Biochemist: Our target is an HPt domain-containing protein from Chromatiaceae, with this sequence: MTYFDNEVLDELVEILGEEDLCAITASFVDQLGNQLAELTAHSANAELTEISRIAHSLKGGAGNLGAVALSDVAAAVERHSRAGDSGLTATAMAKLPEVVQQTIAELRQRGYLPTH

The starting binder is this nanobody: EVQLVESGGGLVQAGGSLRLSCAASGFTFRLWDLDWYRQAPGKQRVVVASIDSDGDIDYSNSVKGRFTISRDNAKNTVYLQMNSLKPEDTAVYYCAARFYLPFFGIRVEYWGQGTQVTVSS

Backbone model:
Amino acid sequence: MTYFDNEVLDELVEILGEEDLCAITASFVDQLGNQLAELTAHSANAELTEISRIAHSLKGGAGNLGAVALSDVAAAVERHSRAGDSGLTATAMAKLPEVVQQTIAELRQRGYLPTH
Amino acid sequence: EVQLVESGGGLVQAGGSLRLSCAASGFTFRLWDLDWYRQAPGKQRVVVASIDSDGDIDYSNSVKGRFTISRDNAKNTVYLQMNSLKPEDTAVYYCAARFYLPFFGIRVEYWGQGTQVTVSS
Repeated sequence: MTYFDNEVLDELVEILGEEDLCAITASFVDQLGNQLAELTAHSANAELTEISRIAHSLKGGAGNLGAVALSDVAAAVERHSRAGDSGLTATAMAKLPEVVQQTIAELRQRGYLPTH
Repeated sequence: EVQLVESGGGLVQAGGSLRLSCAASGFTFRLWDLDWYRQAPGKQRVVVASIDSDGDIDYSNSVKGRFTISRDNAKNTVYLQMNSLKPEDTAVYYCAARFYLPFFGIRVEYWGQGTQVTVSS
């Protein structure tokens, strides 16, 4: 599975430099943790409108960084929640923990996240 | 080093045509949104045509139907075909490139030096 568009990441490094890219990715990863917690809470309460709002934001942030696998899953969550399909929404949301974990691991492997 | 170099400007009779080119280097062209702006004497610089990285196009009302923007990602070049030129199209034409990360609030813009277009009556 391809998690990143390498041309997007290479462009970001060229435009921003590695230090600024690391700051952006650290902020993004912090946001991911919060967004996953919110999605879990709203899924437990069947709040599809709130799920759609969060998924839209997740899709946009992932897209900006070239995190294509994450952006695709977020797009599916957004699409199904907007359609009112709670079953397909849950199916798409079930993919998020692994895709988020692998997206973060790839950023760390590439040196684009600060070390602990 | 980022460069945007406009060419193809000049003097032309009303009703004539010109084709502007903007050759780009120093960035990954396919990922950037491209614009043509113009600045008439004593006026503010205004956008006349835009083409985003997905190929979506927008024109100002004053040029719609007469101007055509296009991009060639293989040649890192954006074009402006200007037909049915009028004296009011007289301006310096600028190429611009934009890379915008709305979810992080980051915007980077590069500008060319401009090319003069003069349309005589």

Structural biologist: All structures and effects on binding here are computed rather than measured.

Biochemist: Numbering each chain sequentially, the first nanobody mutant carries F27->L and L101->I. Is the predicted effect on affinity enhancing, neutral or detrimental?

Structural biologist: Detrimental, so the start remains the running best. Binder F27, in CDR1, only grazes target E11, while L101, in CDR3, rests against target L12 and N64. Isoleucine branches nearer the backbone and may fit less well, but the mutant cannot be placed reliably, and either edit could be responsible.

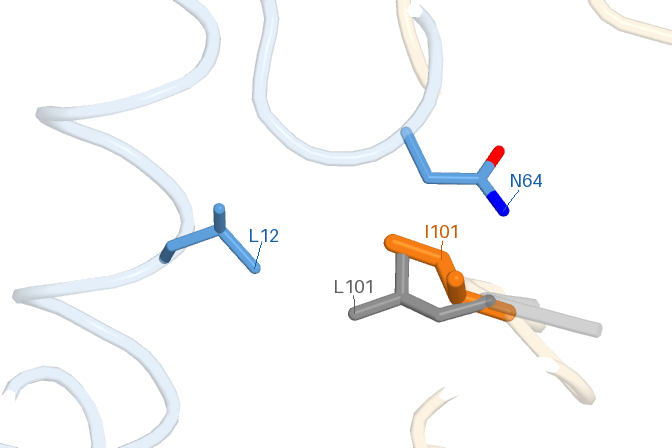
L101->I beside target L12 and N64, with the old side chain gray, the new one orange and target residues blue. Here and below, any dashes link polar atoms that lie close in one sampled model; some don't hold up in repeat predictions, and the text doesn't count them.

Biochemist: Predicted gain, loss or no change from F99->L with R107->S?

Structural biologist: Loss. Both sit in CDR3, where F99 lies against target E11, L12 and I15, and R107 has no lasting contact. Leucine may cover that patch less fully than a ring, though the new contacts are uncertain.

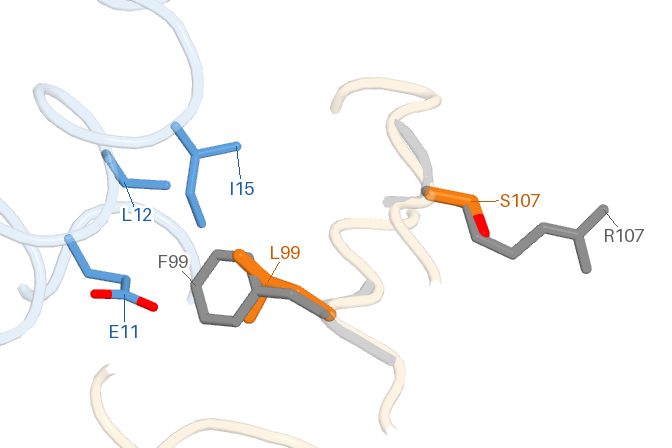
F99->L and R107->S, with target E11, L12 and I15.

Biochemist: Do L101->Y and P102->I sacrifice modelled binding strength?

Structural biologist: Yes, a great deal. Binder L101 meets target L12 and N64, and its neighbour P102 brushes N64. No dependable arrangement emerges afterwards. Adding a bulky ring while removing proline's backbone restraint could reshape CDR3.

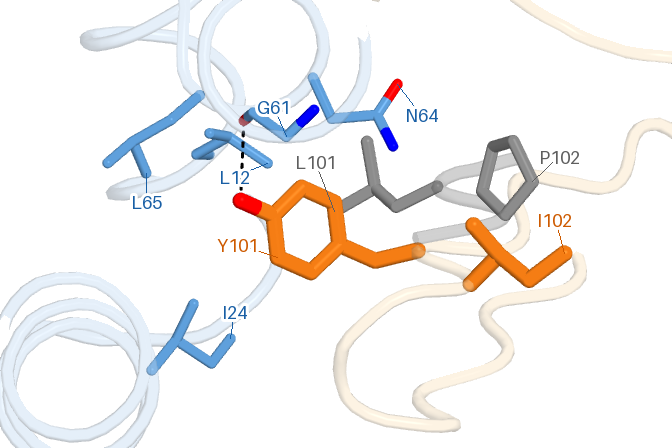
L101->Y and P102->I near target L12, N64 and L65.

Biochemist: In what direction, if any, do F27->M and F103->Y move predicted binding?

Structural biologist: Upward, and both enter the running best. Binder M27 skims target E11 as phenylalanine does. In CDR3, Y103 keeps the old ring's contacts with target G60, G61 and N64, including a backbone hydrogen bond to N64. Glycines leave room for a flat ring against a helix, but these unchanged contacts don't explain the gain.

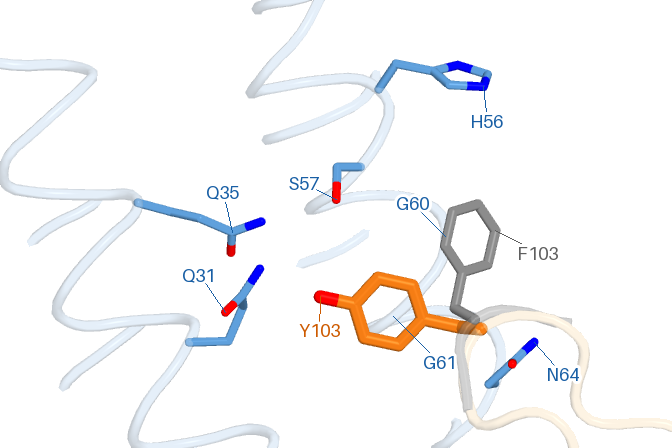
F103->Y beside target S57, G60, G61 and N64.

Biochemist: With M27->N and R30->Y, is binding expected to suffer?

Structural biologist: Yes, severely. Binder M27 hardly reaches target E11, but R30, also in CDR1, forms salt bridges with target D5 and E7. Tyrosine has no positive charge to offer those acids, a plausible cost, although the mutant's position is unresolved and asparagine may contribute.

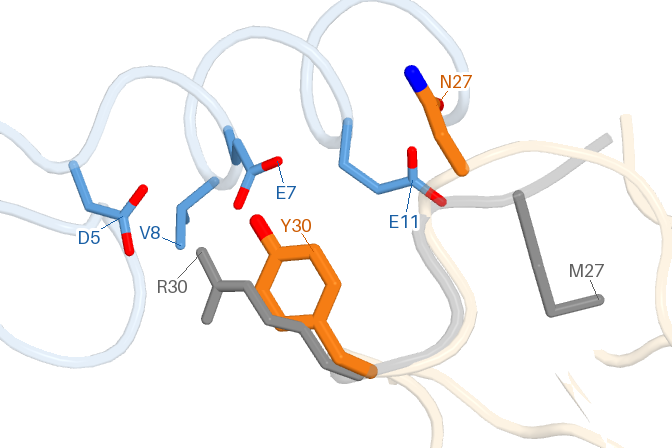
R30->Y and M27->N laid onto the earlier design's pose, near target D5, E7 and E11.

Biochemist: How would you classify the computed effect of L31->R with F99->Y on affinity?

Structural biologist: Strongly detrimental. In CDR1, L31 touches target V8 and E11, while binder F99 covers target E11, L12 and I15. Both edits bring polar groups to a partly greasy surface, which may be the trouble, but there is no trustworthy model of the new contacts.

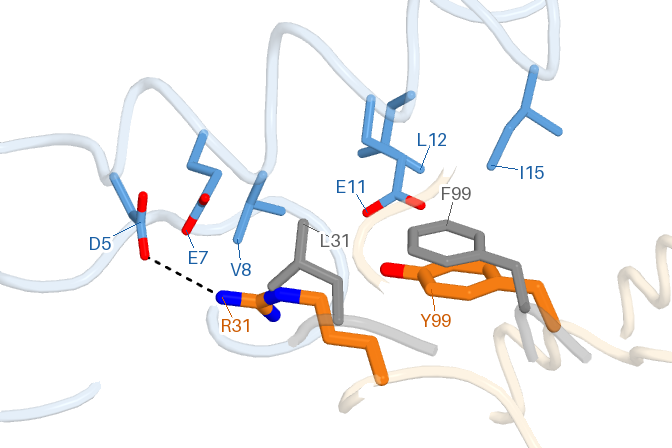
L31->R and F99->Y with target V8, E11, L12 and I15.

Biochemist: Gain, loss or no change in the prediction for M27->F with S53->T?

Structural biologist: Essentially no change, so the running best stays. Either residue at binder position 27 just grazes target E11, and neither at 53, in CDR2, makes a stable contact. Since restoring F27 seems to cost little, Y103 may account for the earlier gain, though the accompanying threonine clouds the comparison.

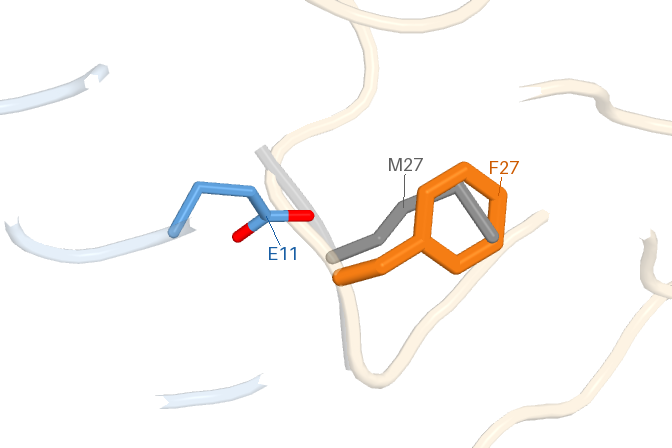
M27->F beside target E11.

Biochemist: Do W32->Y and F104->L give up any predicted strength?

Structural biologist: No, it improves, and both are carried forward. In CDR1, Y32 keeps tryptophan's hydrogen bond and packing with target E11 but lets go of I15. In CDR3, L104 retains target I24, N64 and L65 but no longer reaches F28. Binder L101 also loses target L12. Smaller side chains may settle more comfortably, though the contacts alone don't show why.

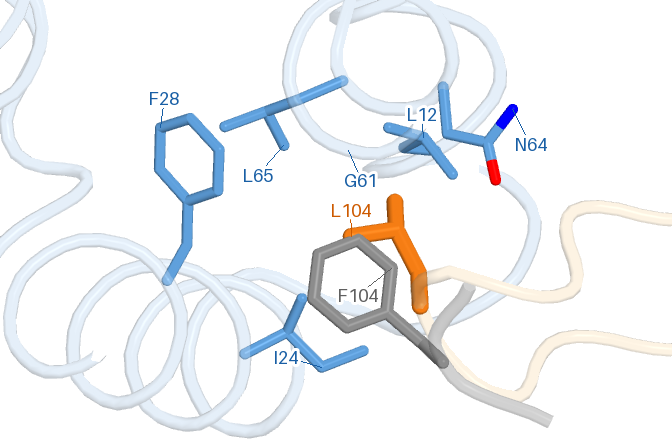
F104->L among target I24, F28, N64 and L65.

Biochemist: Which way, if any, does computed binding move with M27->H and L104->W?

Structural biologist: Sharply downward. Binder M27 is peripheral, by target E11, whereas L104 nestles against target I24, N64 and L65. Tryptophan may be too large there, but with no reliable placement and a second edit, that remains an inference.

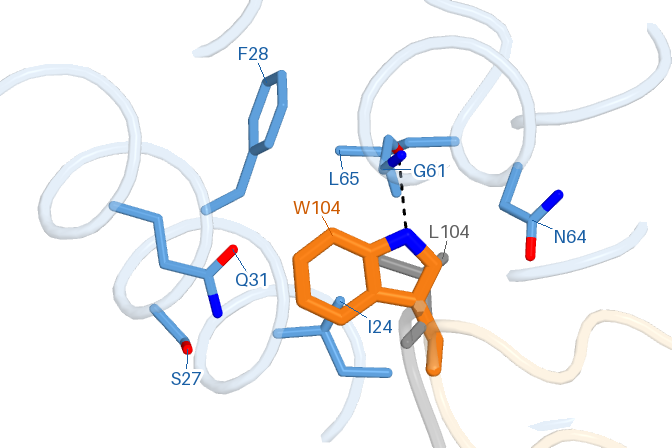
L104->W among target I24, F28, N64 and L65.

Biochemist: Would modelled binding suffer with M27->K and T28->H?

Structural biologist: Yes, badly. Binder M27 makes little contact, but T28 in CDR1 leans on target E7 and hydrogen bonds to E11 through both backbone and side chain. The mutant's geometry is uncertain. Histidine probably cannot reproduce that short hydroxyl's bond, and a lysine near the target's acids doesn't rescue the pair.

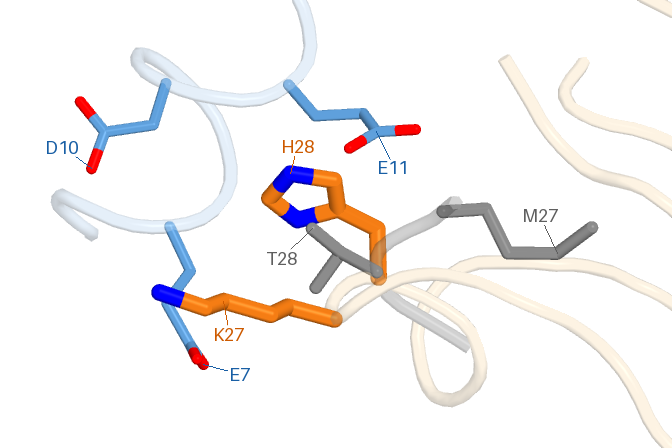
T28->H and M27->K laid onto the earlier design's pose, near target E7, D10 and E11.

Biochemist: Is S53->T with L104->F predicted to be enhancing, neutral or detrimental?

Structural biologist: Detrimental. Binder position 53 still has no steady partner, while F104 adds target F28 and G61 to leucine's I24, N64 and L65. Touching more residues need not mean fitting better. Since S53->T also appears in a neutral mutant, I suspect the larger ring.

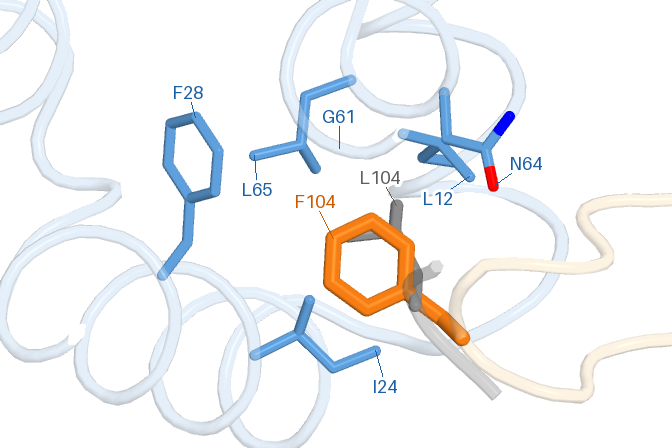
L104->F with target I24, F28, G61, N64 and L65.

Biochemist: Should we expect a gain, a loss or no change from F99->M and L101->Q?

Structural biologist: A large loss. Binder M99 keeps target I15 but loses E11, and Q101 only brushes target N64, where leucine sits snugly. Binder Y103 also loses target G60, G61 and its backbone hydrogen bond to N64. New packing of binder T28 against target E11, and binder I106 against target I15, doesn't compensate. The original pair may help position the whole loop.

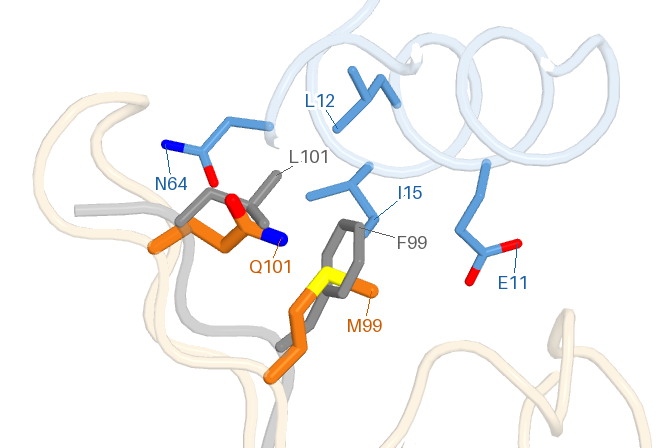
F99->M and L101->Q with target E11, I15 and N64.

Biochemist: Do F99->E and L101->E sacrifice computed strength?

Structural biologist: Yes, heavily. Binder F99 contacts target E11 and I15, and L101 contacts target N64; the mutant finds no convincing fit. Glutamates replace hydrophobic surface with negative charge near an already acidic helix, so repulsion and the cost of burying charge are likely reasons.

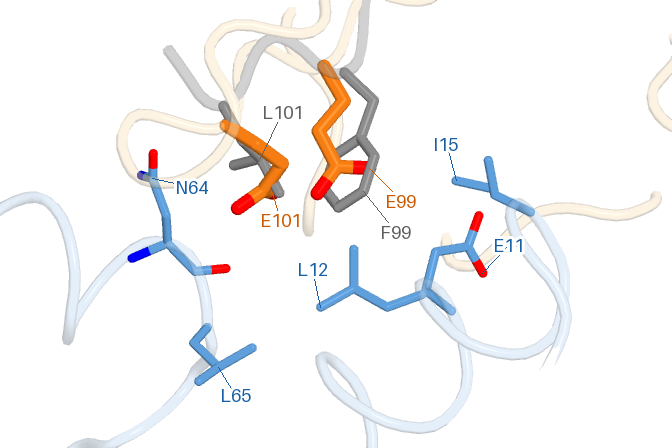
F99->E and L101->E laid onto the earlier design's pose, near target E11, L12, I15 and N64.

Biochemist: In what direction, if any, do S53->T and E109->R shift predicted binding?

Structural biologist: Upward, and both join the running best. Neither position 53 in CDR2 nor 109 in CDR3 consistently touches the target, before or after, so contacts don't explain it. Trading a negative charge for a positive one might suit this acidic target at a distance, but neither edit is tested alone.

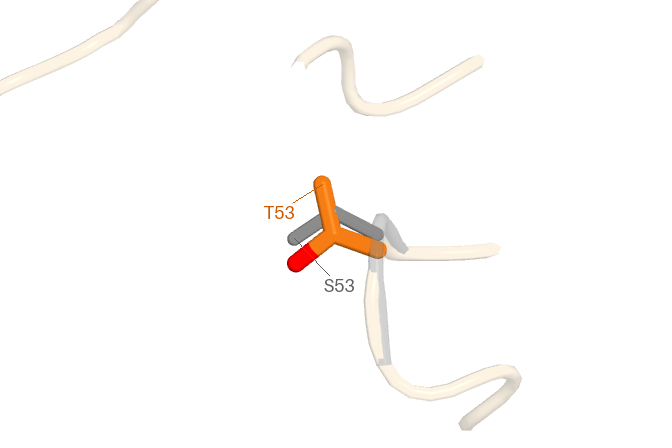
S53->T, with no target residue close enough to be drawn.

Biochemist: If F99->L and L104->F are made, is binding expected to suffer?

Structural biologist: Yes, greatly. In the running best, F99 spans target E11, L12 and I15, whereas L99 scarcely reaches I15. Binder F104 adds target F28 to leucine's contacts. Each edit has already appeared in a poorer mutant, so both may contribute.

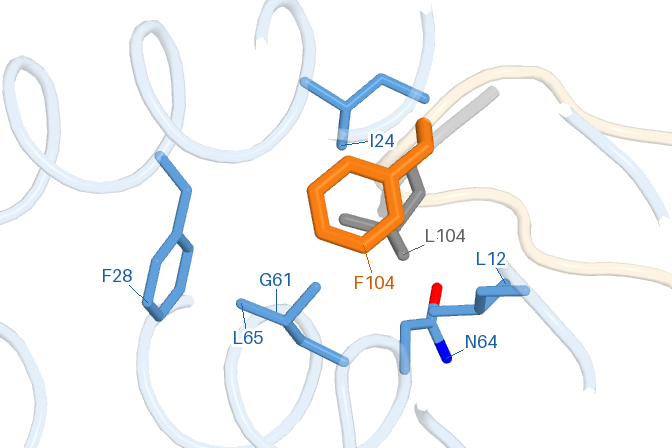
L104->F among target I24, F28, N64 and L65.

Biochemist: How do the predictions classify F99->M with Y103->I?

Structural biologist: Strongly detrimental. Binder M99 retains target I15 but loses E11 and L12. Binder Y103 lies across target S57, G60, G61 and N64, with its backbone hydrogen bond, and I103 holds none of these. A branched side chain probably matches that flat patch poorly. Elsewhere, binder L104 gains target L12, and binder R30 loses its packing against target E7.

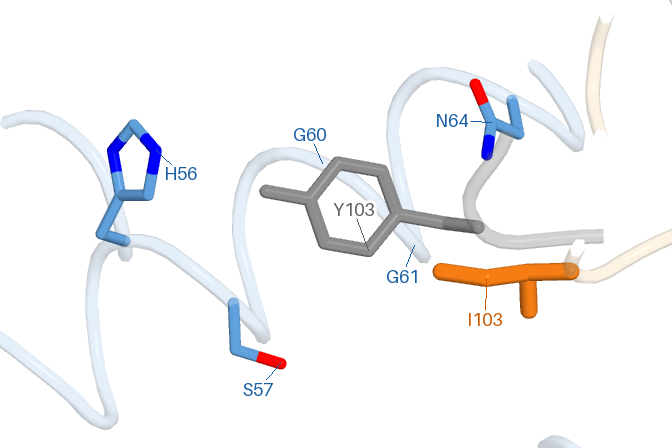
Y103->I beside target S57, G60, G61 and N64.

Biochemist: Computed gain, loss or no change from R30->S with L101->F?

Structural biologist: A large loss. Serine cannot replace binder R30's salt bridges to target D5 and E7, and phenylalanine may crowd the spot where binder L101 meets target N64. The mutant complex is too uncertain to confirm either idea.

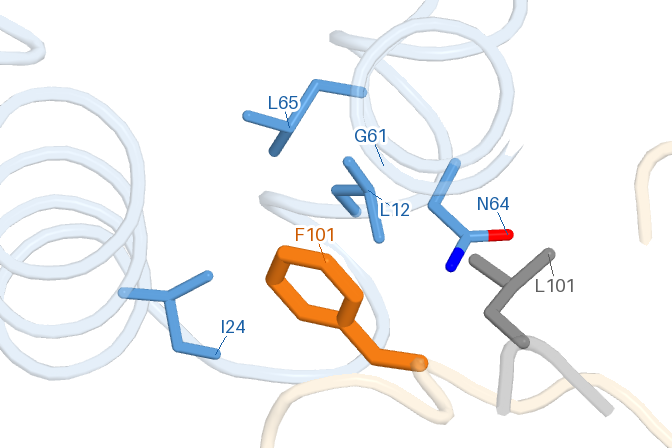
L101->F near target L12, N64 and L65.

Biochemist: Is predicted strength sacrificed with F99->Y and L101->V?

Structural biologist: Yes, by a wide margin. Binder Y99 keeps target L12 and I15 but loses E11. Valine at 101 still meets target N64, yet binder Y103 comes away from target S57, G60 and G61, while binder I106 picks up target I15. Even conservative edits seem able to shift this loop.

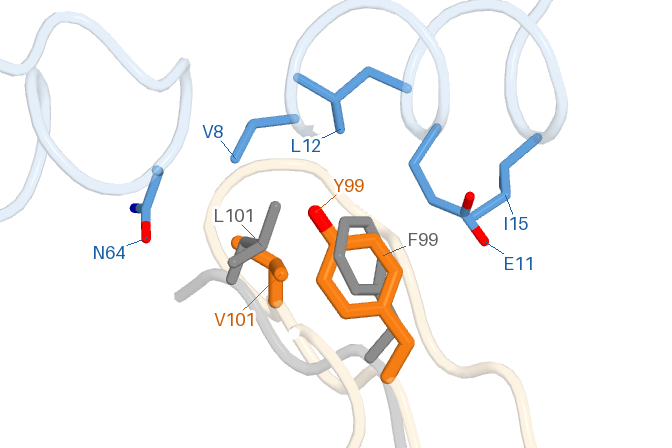
F99->Y and L101->V with target E11, L12, I15 and N64.

Biochemist: Which way, if any, do L104->Y and V108->M move modelled binding?

Structural biologist: Far downward. Binder Y104 keeps leucine's partners, adds target F28 and G61, and hydrogen bonds to the G61 backbone. In CDR3, M108 presses against target I15, which valine only grazes, and binder L101 regains target L12. These added contacts don't explain the drop, though it fits a preference for something smaller than a ring at 104.

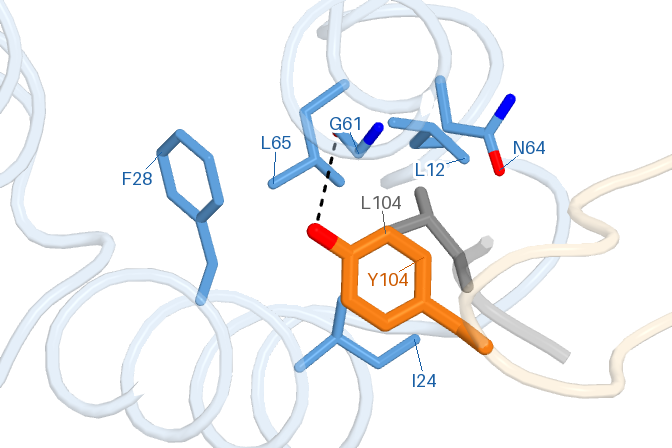
L104->Y among target I24, F28, G61, N64 and L65.

Biochemist: Which design is best overall?

Structural biologist: The one carrying F27->M, W32->Y, S53->T, F103->Y, F104->L and E109->R. It is predicted to bind far better than the start, with a confidently modelled interface. Its sequence is: EVQLVESGGGLVQAGGSLRLSCAASGMTFRLYDLDWYRQAPGKQRVVVASIDTDGDIDYSNSVKGRFTISRDNAKNTVYLQMNSLKPEDTAVYYCAARFYLPYLGIRVRYWGQGTQVTVSS

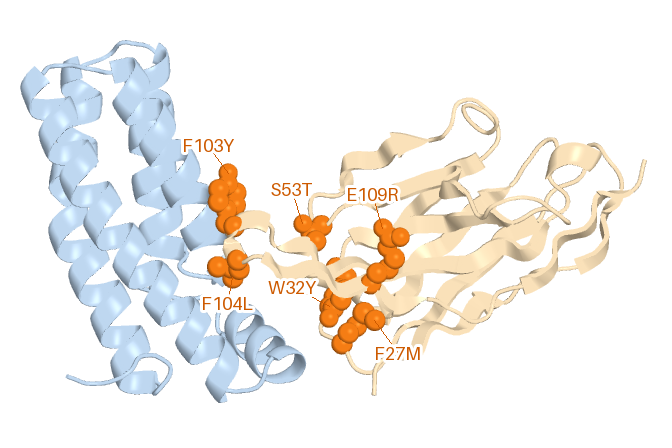
The whole final complex, with the target pale blue, the binder pale orange and side chains that differ from the start as orange spheres.

Biochemist: What does this target want from a binder?

Structural biologist: In CDR1, the predictions favor partners for the target's acids: threonine at 28 and tyrosine at 32 to hydrogen bond with target E11, and arginine at 30 to pair with target D5 and E7. Leucine at 31 supplies nonpolar contact with target V8 and E11.

In CDR3, they favor phenylalanine at 99 across target E11, L12 and I15, leucine at 101 against target N64, and a flat ring, apparently best as tyrosine, at 103 over target G60 and G61. Leucine at 104 suits target I24, N64 and L65, with binder I106 also resting on I24. Less negative charge outside the interface may help too.

They disfavor mutants that remove binder T28 or R30, replace F99 or L101 even conservatively, take the ring from 103, or put one in place of L104. Because the edits come in pairs, each single-position preference is an inference, but together they suggest that fit matters more here than added bulk or extra contacts.